The target was an archaeal protein containing a DUF2493 domain. The binder's site on it combined a largely nonpolar patch (F13, I78, I79, P80), a loop running from D17 to D21, and helical surfaces bearing the acidic residues E46, D50 and D75.

Target sequence: MTEHTGQQTVESFGSQDLNKDGAIINLAIVGSSRFYDFEIFEKIIEEWVDKFGYPDLIIVGGASGVDYMAERWSDANIIPIAVFSEEWSDSTRSLVDRGRAEAPNTLTEKILKGATHILAIPSETSKWTRVIINEANKRKIPIEKHEV

The starting design was a 93-residue minibinder that met this site with its N-terminal loop, first strand and second helix.

Starting sequence: QFPTVSATKDGNKINIDITAPVYGPYSQEELKEIAKQMRDSILKSLGVPPEDIDMNITLNAIPEDGDGEEYLKRLEEALKKRLKQQIKRLLKQ

Predicted complex (target, then binder):
């Protein structure tokens, strides 16, 4: 199996019930790009799993921090992961506002379309993660928030 | 391909069914013996009386390139972690 893009991975795994429990859990994990405490990250995701069950697919934006730790965790647990890093590298589609780099609108939409559930780990300075939280609430996508 | 891991509770019994692809040079017969050893190792790690668990592991040979030994090591450790969490959740019910 060759998985090259986040979209291809969602298409391949987003409807698979790997836990054989009759539920499909595609967990998007978003959060601070500056948070690197893996022990705390593990506790957060383990608490999530205690409440909702083990995910069939993890979806991340490919940023640093929380996204990286989610990639680490999914690799250690052999869970498929969709990484939308291609959305950051398209220079013809830059959506940077002044004073910060932001994910493109297409990244936000692809994550929200692929996700059945969202785990958000924002810090005080997180901006895009809070856009995701607001949009998930509007769309009534189940979301858990854990401030760091 | 990725492993499938089913863990369900039926009365006092926990039923675990695992299917995983294994890339590399192993025959299906070798993988059956490895699965038996893996099952025993995982059961020892779970801290639940083995008479309360019915665990079946099926390893399927995929004749493609891969470091099967490293994959099997990673798979066993991932299954130990994953099953501890799933059993913890089942026992809370």
């Amino acid at each position: 199996m060759t998985e090259h893009t986040g979209q291809q991975t969602v298409e391949s795994f987003g409807s698979q019930d790997l836990n054989k429990d009759g539920a499909i859990i595609n967990l998007a994990i978003v959060g601070s790009s500056r948070f690197y405490d893996f022990e705390i990250f593990e506790k957060i995701i383990e608490e999530w799993v205690d409440k909702f069950g083990y995910p069939d697919l993890i979806i991340v934006g490919g940023a640093s921090g929380v996204d990286y730790m989610a990639e680490r965790w999914s690799d250690a647990n052999i869970i498929p992961i969709a990484v939308f890093s291609e959305e950051w590298s398209d220079s013809t589609r830059s959506l940077v506002d002044r004073g910060r780099a932001e994910a493109p609108n297409t990244l936000t939409e692809k994550i929200l379309k692929g996700a059945t559930h969202i785990l958000a780990i924002p810090s005080e300075t997180s901006k895009w993660t809070r856009v995701i939280i607001n949009e998930a609430n509007k769309r009534k996508i189940p979301i858990e928030k854990h401030e760091v | 391909q990725f492993p499938t891991v089913s863990a369900t509770k039926d009365g006092n019994k926990i039923n675990i069914d695992i299917t995983a692809p294994v890339y590399g040079p192993y025959s299906q017969e070798e993988l059956k013996e490895i699965a038996k050893q893996m099952r025993d190792s995982i059961l020892k790690s779970l801290g639940v009386p083995p008479e309360d668990i019915d665990m079946n592991i099926t390893l399927n040979a995929i004749p493609e390139d891969g470091d099967g030994e490293e994959y099997l090591k990673r798979l066993e450790e991932a299954l130990k972690k994953r099953l501890k969490q799933q059993i913890k959740r089942l026992l809370k019910q």

All structures and outcomes were computed rather than measured, so every statement about binding is a prediction. Each variant was compared with the baseline, meaning the best design up to that point. Replacements always refer to the binder.

## Variant 1: F2Y

F2, in the N-terminal loop, rested on target F13, I78, I79 and P80. With F2Y the design was more likely to bind, by the model, and became the baseline. Tyrosine kept the same partners, while binder Q85 gained a hydrogen bond to the backbone of target E46. The ring presumably still suited the nonpolar patch, but the contacts showed no specific role for the hydroxyl.

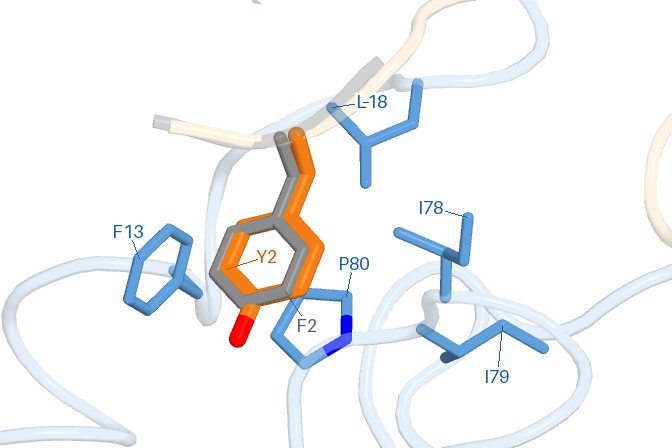
F2Y beside target F13, L18, I78, I79 and P80, with the old side chain in gray, the new one in orange and target residues in blue, as in all close-ups. In every panel, a dashed line is a polar contact in that particular model; the text follows the consensus of the predictions, so the two can differ.

## Variant 2: K84R

K84, in the second helix, had no persistent contact with the target. K84R was predicted to stabilize the complex and was carried forward. The arginine found no partner either, although binder K88 now packed against target D50, its salt-bridge partner. Any benefit was probably indirect.

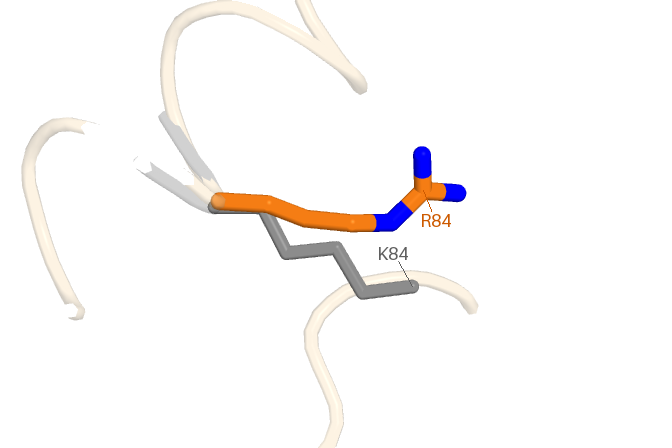
K84R, with no target residue near enough to be drawn.

## Variant 3: P3L

P3 lay against target I78, just after the binder's tyrosine. The model made P3L less likely to bind, and proline was retained. Leucine still reached I78, and binder Q85 gained contact with target Y54, but binder Y2 lost its packing on target I78, I79 and P80. Proline's rigid backbone may have held the neighboring ring in place.

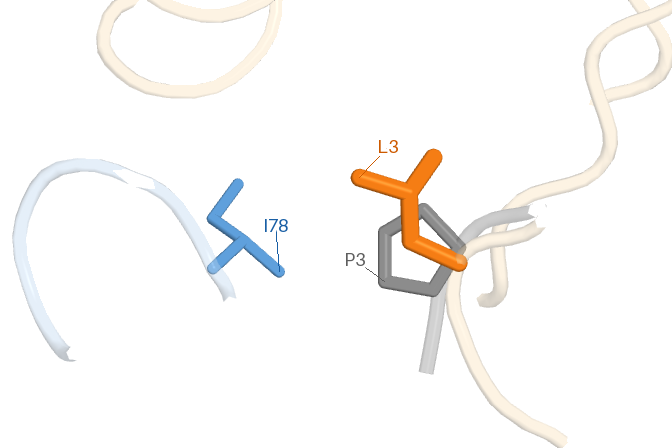
P3L beside target I78.

## Variant 4: L75D

L75, in the second helix, also packed against target I78. L75D was predicted to destabilize the complex greatly and was discarded. The aspartate only grazed I78, and a new hydrogen bond from binder Q86 to target N19 did not compensate. A short, charged side chain was probably costly to shield from water beside this nonpolar surface.

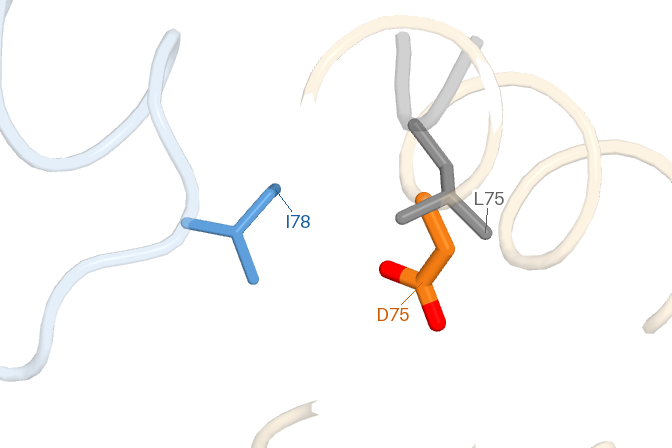
L75D beside target I78.

## Variant 5: Q85R

Q85, farther along the helix, sat against target V49. Binding became less likely with Q85R, by the model, so glutamine stayed. The arginine formed salt bridges with target E46 and D50, but binder K88 lost its own bridge to D50, and binder A78 lost contact with target I78. The new charge apparently competed for a partner that was already engaged.

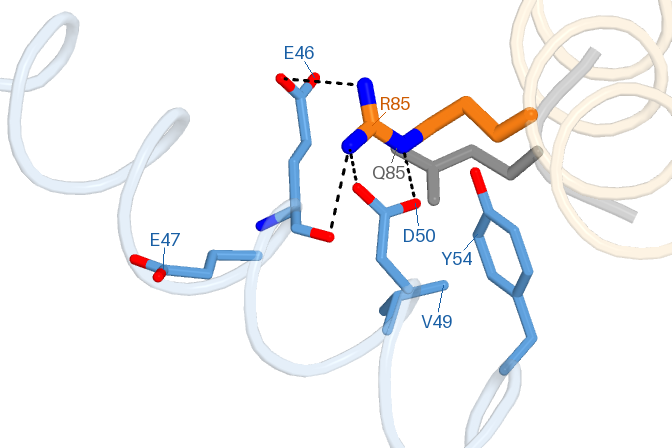
Q85R with target E46, E47, V49, D50 and Y54.

## Variant 6: T4S

T4, in the first strand, packed against target L18 and K20. A large destabilization was predicted for T4S, which was not kept. Serine hydrogen-bonded to the backbone of L18 but lost the packing on both residues. This suggested that threonine's methyl group, lying against leucine and the hydrocarbon part of lysine, mattered more than an added polar bond.

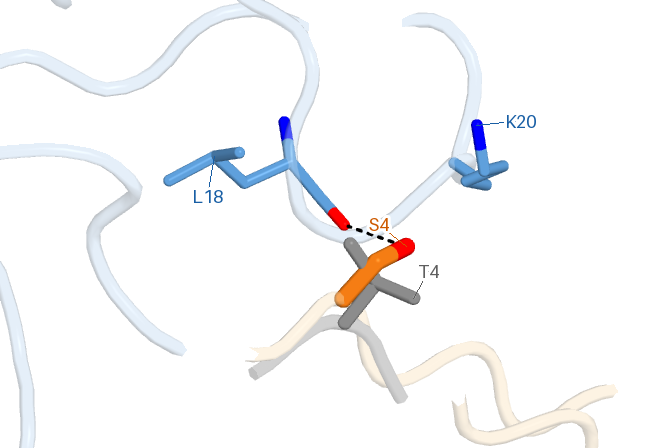
T4S beside target L18 and K20.

## Variant 7: R82T + Q85M + Q86M + R89Q

These replacements covered the last turns of the second helix. Binder R82 hydrogen-bonded to target N19 and the L18 backbone and lay against Y54. Binder Q85 contacted target V49, and binder Q86 brushed target N19. Binder R89 bonded to the backbone of target V49 and D50 and packed on D50 and G53.

The variant was far less likely to bind, by the model, and was dropped. It could not be placed reliably on the target. Losing the long hydrogen-bond donors at 82 and 89 was a plausible cause, though no single replacement could be blamed.

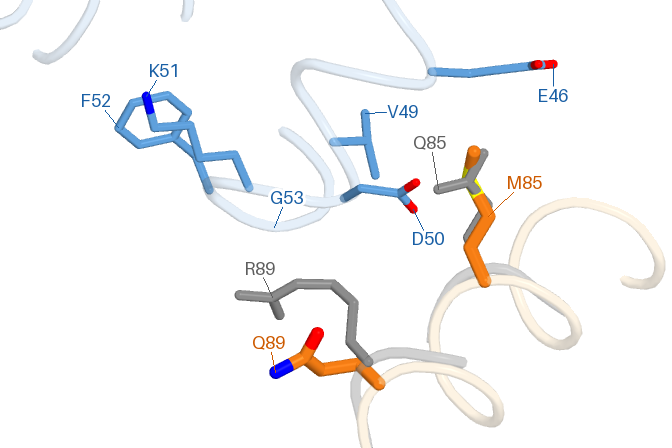
R89Q and Q85M laid onto the baseline's pose, with target E46, V49, D50, K51, F52 and G53.

## Variant 8: Y2N

Y2 covered the patch formed by target F13, I78, I79 and P80. Y2N was predicted to destabilize the complex severely, and the baseline stood. No dependable binding pose emerged. Asparagine was probably too small and polar to cover a surface that both phenylalanine and tyrosine had occupied.

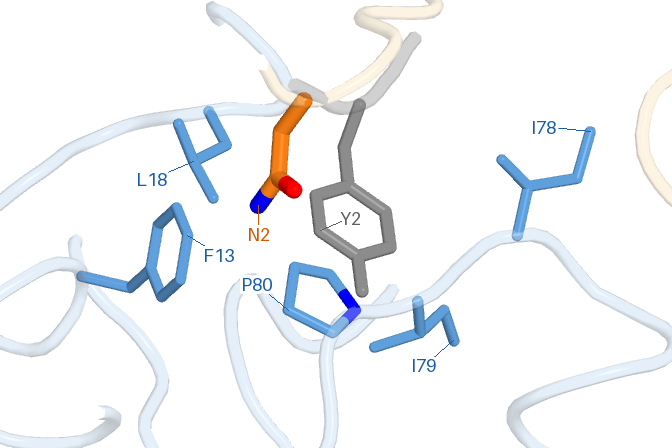
Y2N with target F13, L18, I78, I79 and P80.

## Variant 9: Y2F + G24K + R74Q + K88E

Binder Y2 sat on the nonpolar patch, while G24, in a loop, had no lasting target contact. Binder R74 formed a salt bridge and a backbone hydrogen bond with target D75 and packed on I78. Binder K88 paired with target D50.

By the model, the combination was much less likely to bind, and it was set aside. Phenylalanine kept the patch contacts, but the new K24, Q74 and E88 held no target partner. Binder L79 and R82 gained contacts with target I78, whereas the first strand lost its hold on target L18 and K20. Removing salt bridges and placing an acid near D50 probably contributed, as may the reversal of F2Y, but these effects were not separated.

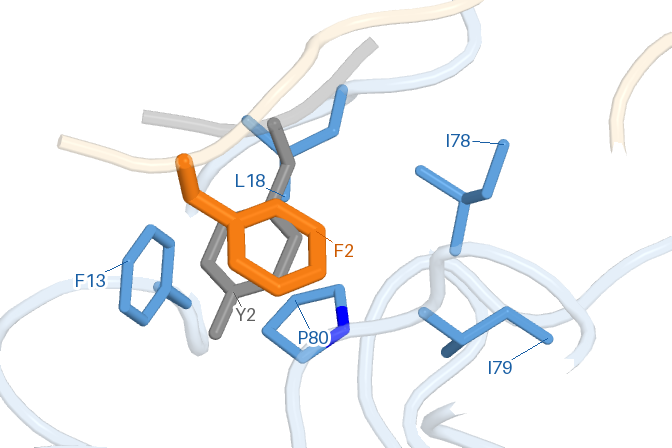
Y2F with target F13, L18, I78, I79 and P80.

## Variant 10: Q86R

Q86 made only marginal contact with target N19. Q86R was predicted to stabilize the complex, giving a new baseline. The arginine hydrogen-bonded to the N19 backbone, probably helped by its longer reach. Binder Y2 also gained packing on target L18, and binder Q85 on target Y54, while binder R74 lost its bond to the backbone of target D75.

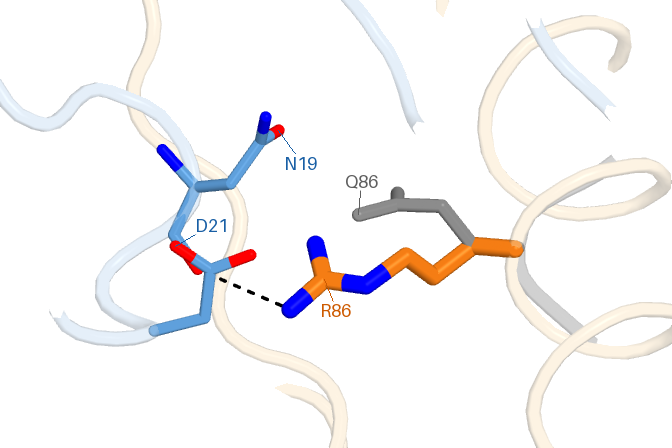
Q86R beside target N19 and D21.

## Variant 11: A78V

Binder A78, midway along the second helix, packed against target N77 and I78. A78V left the predicted stability about the same and was not adopted. Valine kept both partners. Binder K81 gained bonds to target E46 and N77, and binder R74 regained its backbone bond to target D75, but packing by binder Y71 and R74 was reduced. The gains and losses may have cancelled.

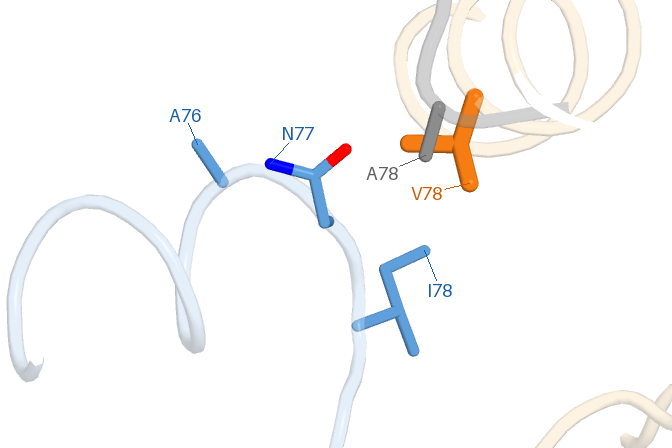
A78V with target A76, N77 and I78.

## Variant 12: E77N

Binder E77, in the same helix, had no regular target partner. With E77N the design was about as likely to bind, by the model, and the baseline was unchanged. Asparagine made no steady contact either, although the bond from binder R74 to the backbone of target D75 reappeared. The charge at this position seemed to matter little.

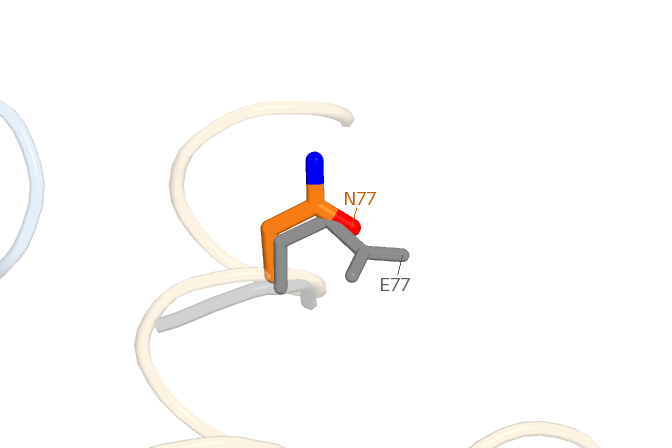
E77N, with no target residue close enough to show.

## Variant 13: V5P + S6G + L75V + A78R

In the first strand, V5 formed a backbone-to-backbone hydrogen bond with target L18, and S6 lay against target K20. In the helix, L75 packed on target I78, and A78 on target N77 and I78.

Together the replacements were predicted to destabilize the complex heavily, and none was kept. The model found no convincing pose. Proline lacks a backbone NH and may have broken the strand pairing, while arginine may have crowded the space beside target I78. Neither explanation was tested alone.

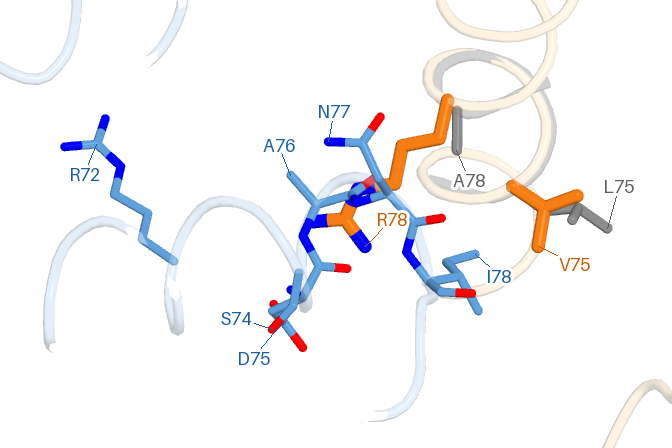
A78R and L75V laid onto the baseline's pose, with target R72, S74, D75, A76, N77 and I78.

## Variant 14: R39K

R39, in the first helix, made no sustained contact with the target. Predicted stability was essentially unchanged by R39K, so arginine remained. Lysine likewise had no partner, and binder R74 merely traded packing on target D75 for a backbone hydrogen bond. This was consistent with a conservative change outside the interface.

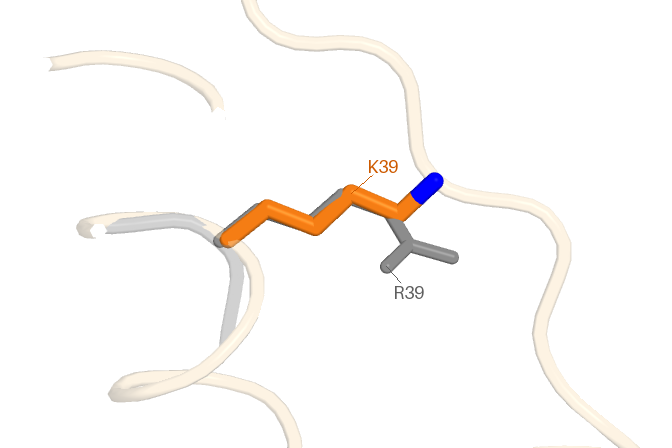
R39K, with no target residue within drawing range.

## Variant 15: T4V + S6G + N60V + A78V

Binder T4 packed on target L18 and K20, and binder S6 on target K20. N60, in the third strand, had no steady target contact, and A78 rested against target N77 and I78.

This variant was more likely to bind, by the model, and replaced the baseline. Binder V4 and V78 kept the earlier packing partners, G6 only skimmed target N19 and K20, and V60 stayed out of contact. Binder D17 gained a salt bridge with target K20. Binder K81 switched from target E42 to E46 and bonded to N77, while binder R74 lost packing on target D75 and I78.

A nonpolar valine at position 4 agreed with the lesson of T4S, but its effect was not isolated. Since A78V alone had been neutral, the gain presumably required at least one of the other replacements.

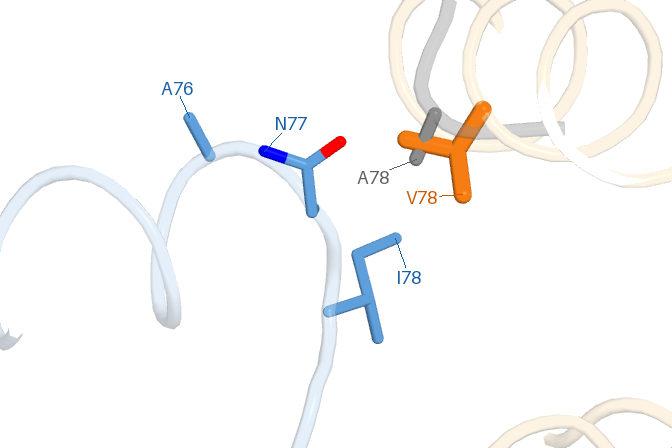
A78V with target A76, N77 and I78.

## Variant 16: Y2M + D17S + Y71A + R89Y

Binder Y2 covered the nonpolar patch, D17 in the second strand paired with target K20, and Y71 packed on target I78. Binder R89 bonded to the backbone of target K51 and lay against G53.

The predicted destabilization was large, and the variant was discarded. Methionine contacted target L18, I78 and P80 but not F13 or I79. The new S17, A71 and Y89 had no stable target contacts, and binder R86 lost packing on target N19. The losses probably accumulated across the interface, though their shares were unknown.

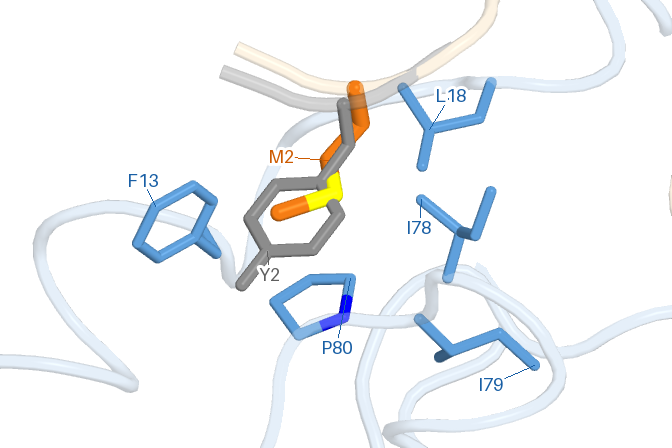
Y2M with target F13, L18, I78, I79 and P80.

## Final design

The best design was variant 15, which carried F2Y + T4V + S6G + N60V + A78V + K84R + Q86R. By the model, it was far more likely to bind than the starting design, and its interface was predicted with confidence.

Final sequence: QYPVVGATKDGNKINIDITAPVYGPYSQEELKEIAKQMRDSILKSLGVPPEDIDMNITLVAIPEDGDGEEYLKRLEEVLKKRLRQRIKRLLKQ

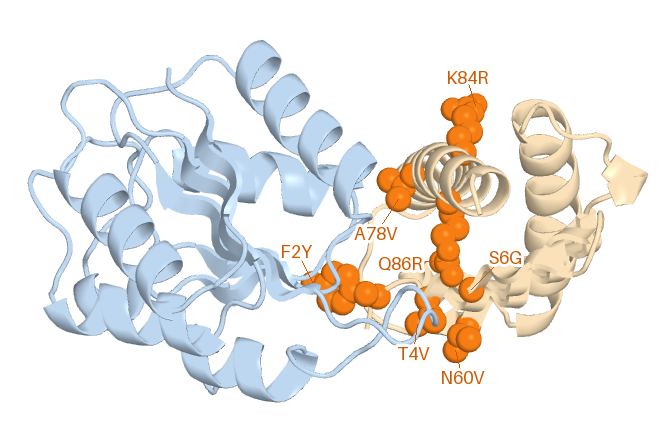
The final complex, with the target in pale blue, the binder in pale orange and side chains that differ from the start as orange spheres.

## What the predictions favored

The predictions favored nonpolar cover over target F13, I78, I79 and P80. This came from an aromatic ring at binder position 2, preferably tyrosine, followed by proline at 3. Binder Y71, L75 and alanine or valine at 78 completed the packing around target I78. Along the target loop, the favored arrangement was a branched, methyl-bearing residue at binder position 4 against L18 and K20, with the backbone at position 5 free to pair with L18.

Long polar side chains carried the rest of the modelled interface. Binder R82 and R86 engaged target N19, binder Q85 lay against target V49 and Y54, and binder R89 reached the target K51 backbone. Binder R74, K81 and D17 formed salt bridges with target D75, E46 and K20, respectively. Of these positions, only 85 and 86 were tested singly. Arginine was also favored over lysine at 84, without a direct contact.

The predictions argued against asparagine at binder position 2, leucine at 3, serine at 4, aspartate at 75 and arginine at 85. They also disfavored combinations that stripped arginines from the second helix or put proline in the first strand. New hydrogen bonds and salt bridges did not pay when they came at the cost of existing packing or charge pairs.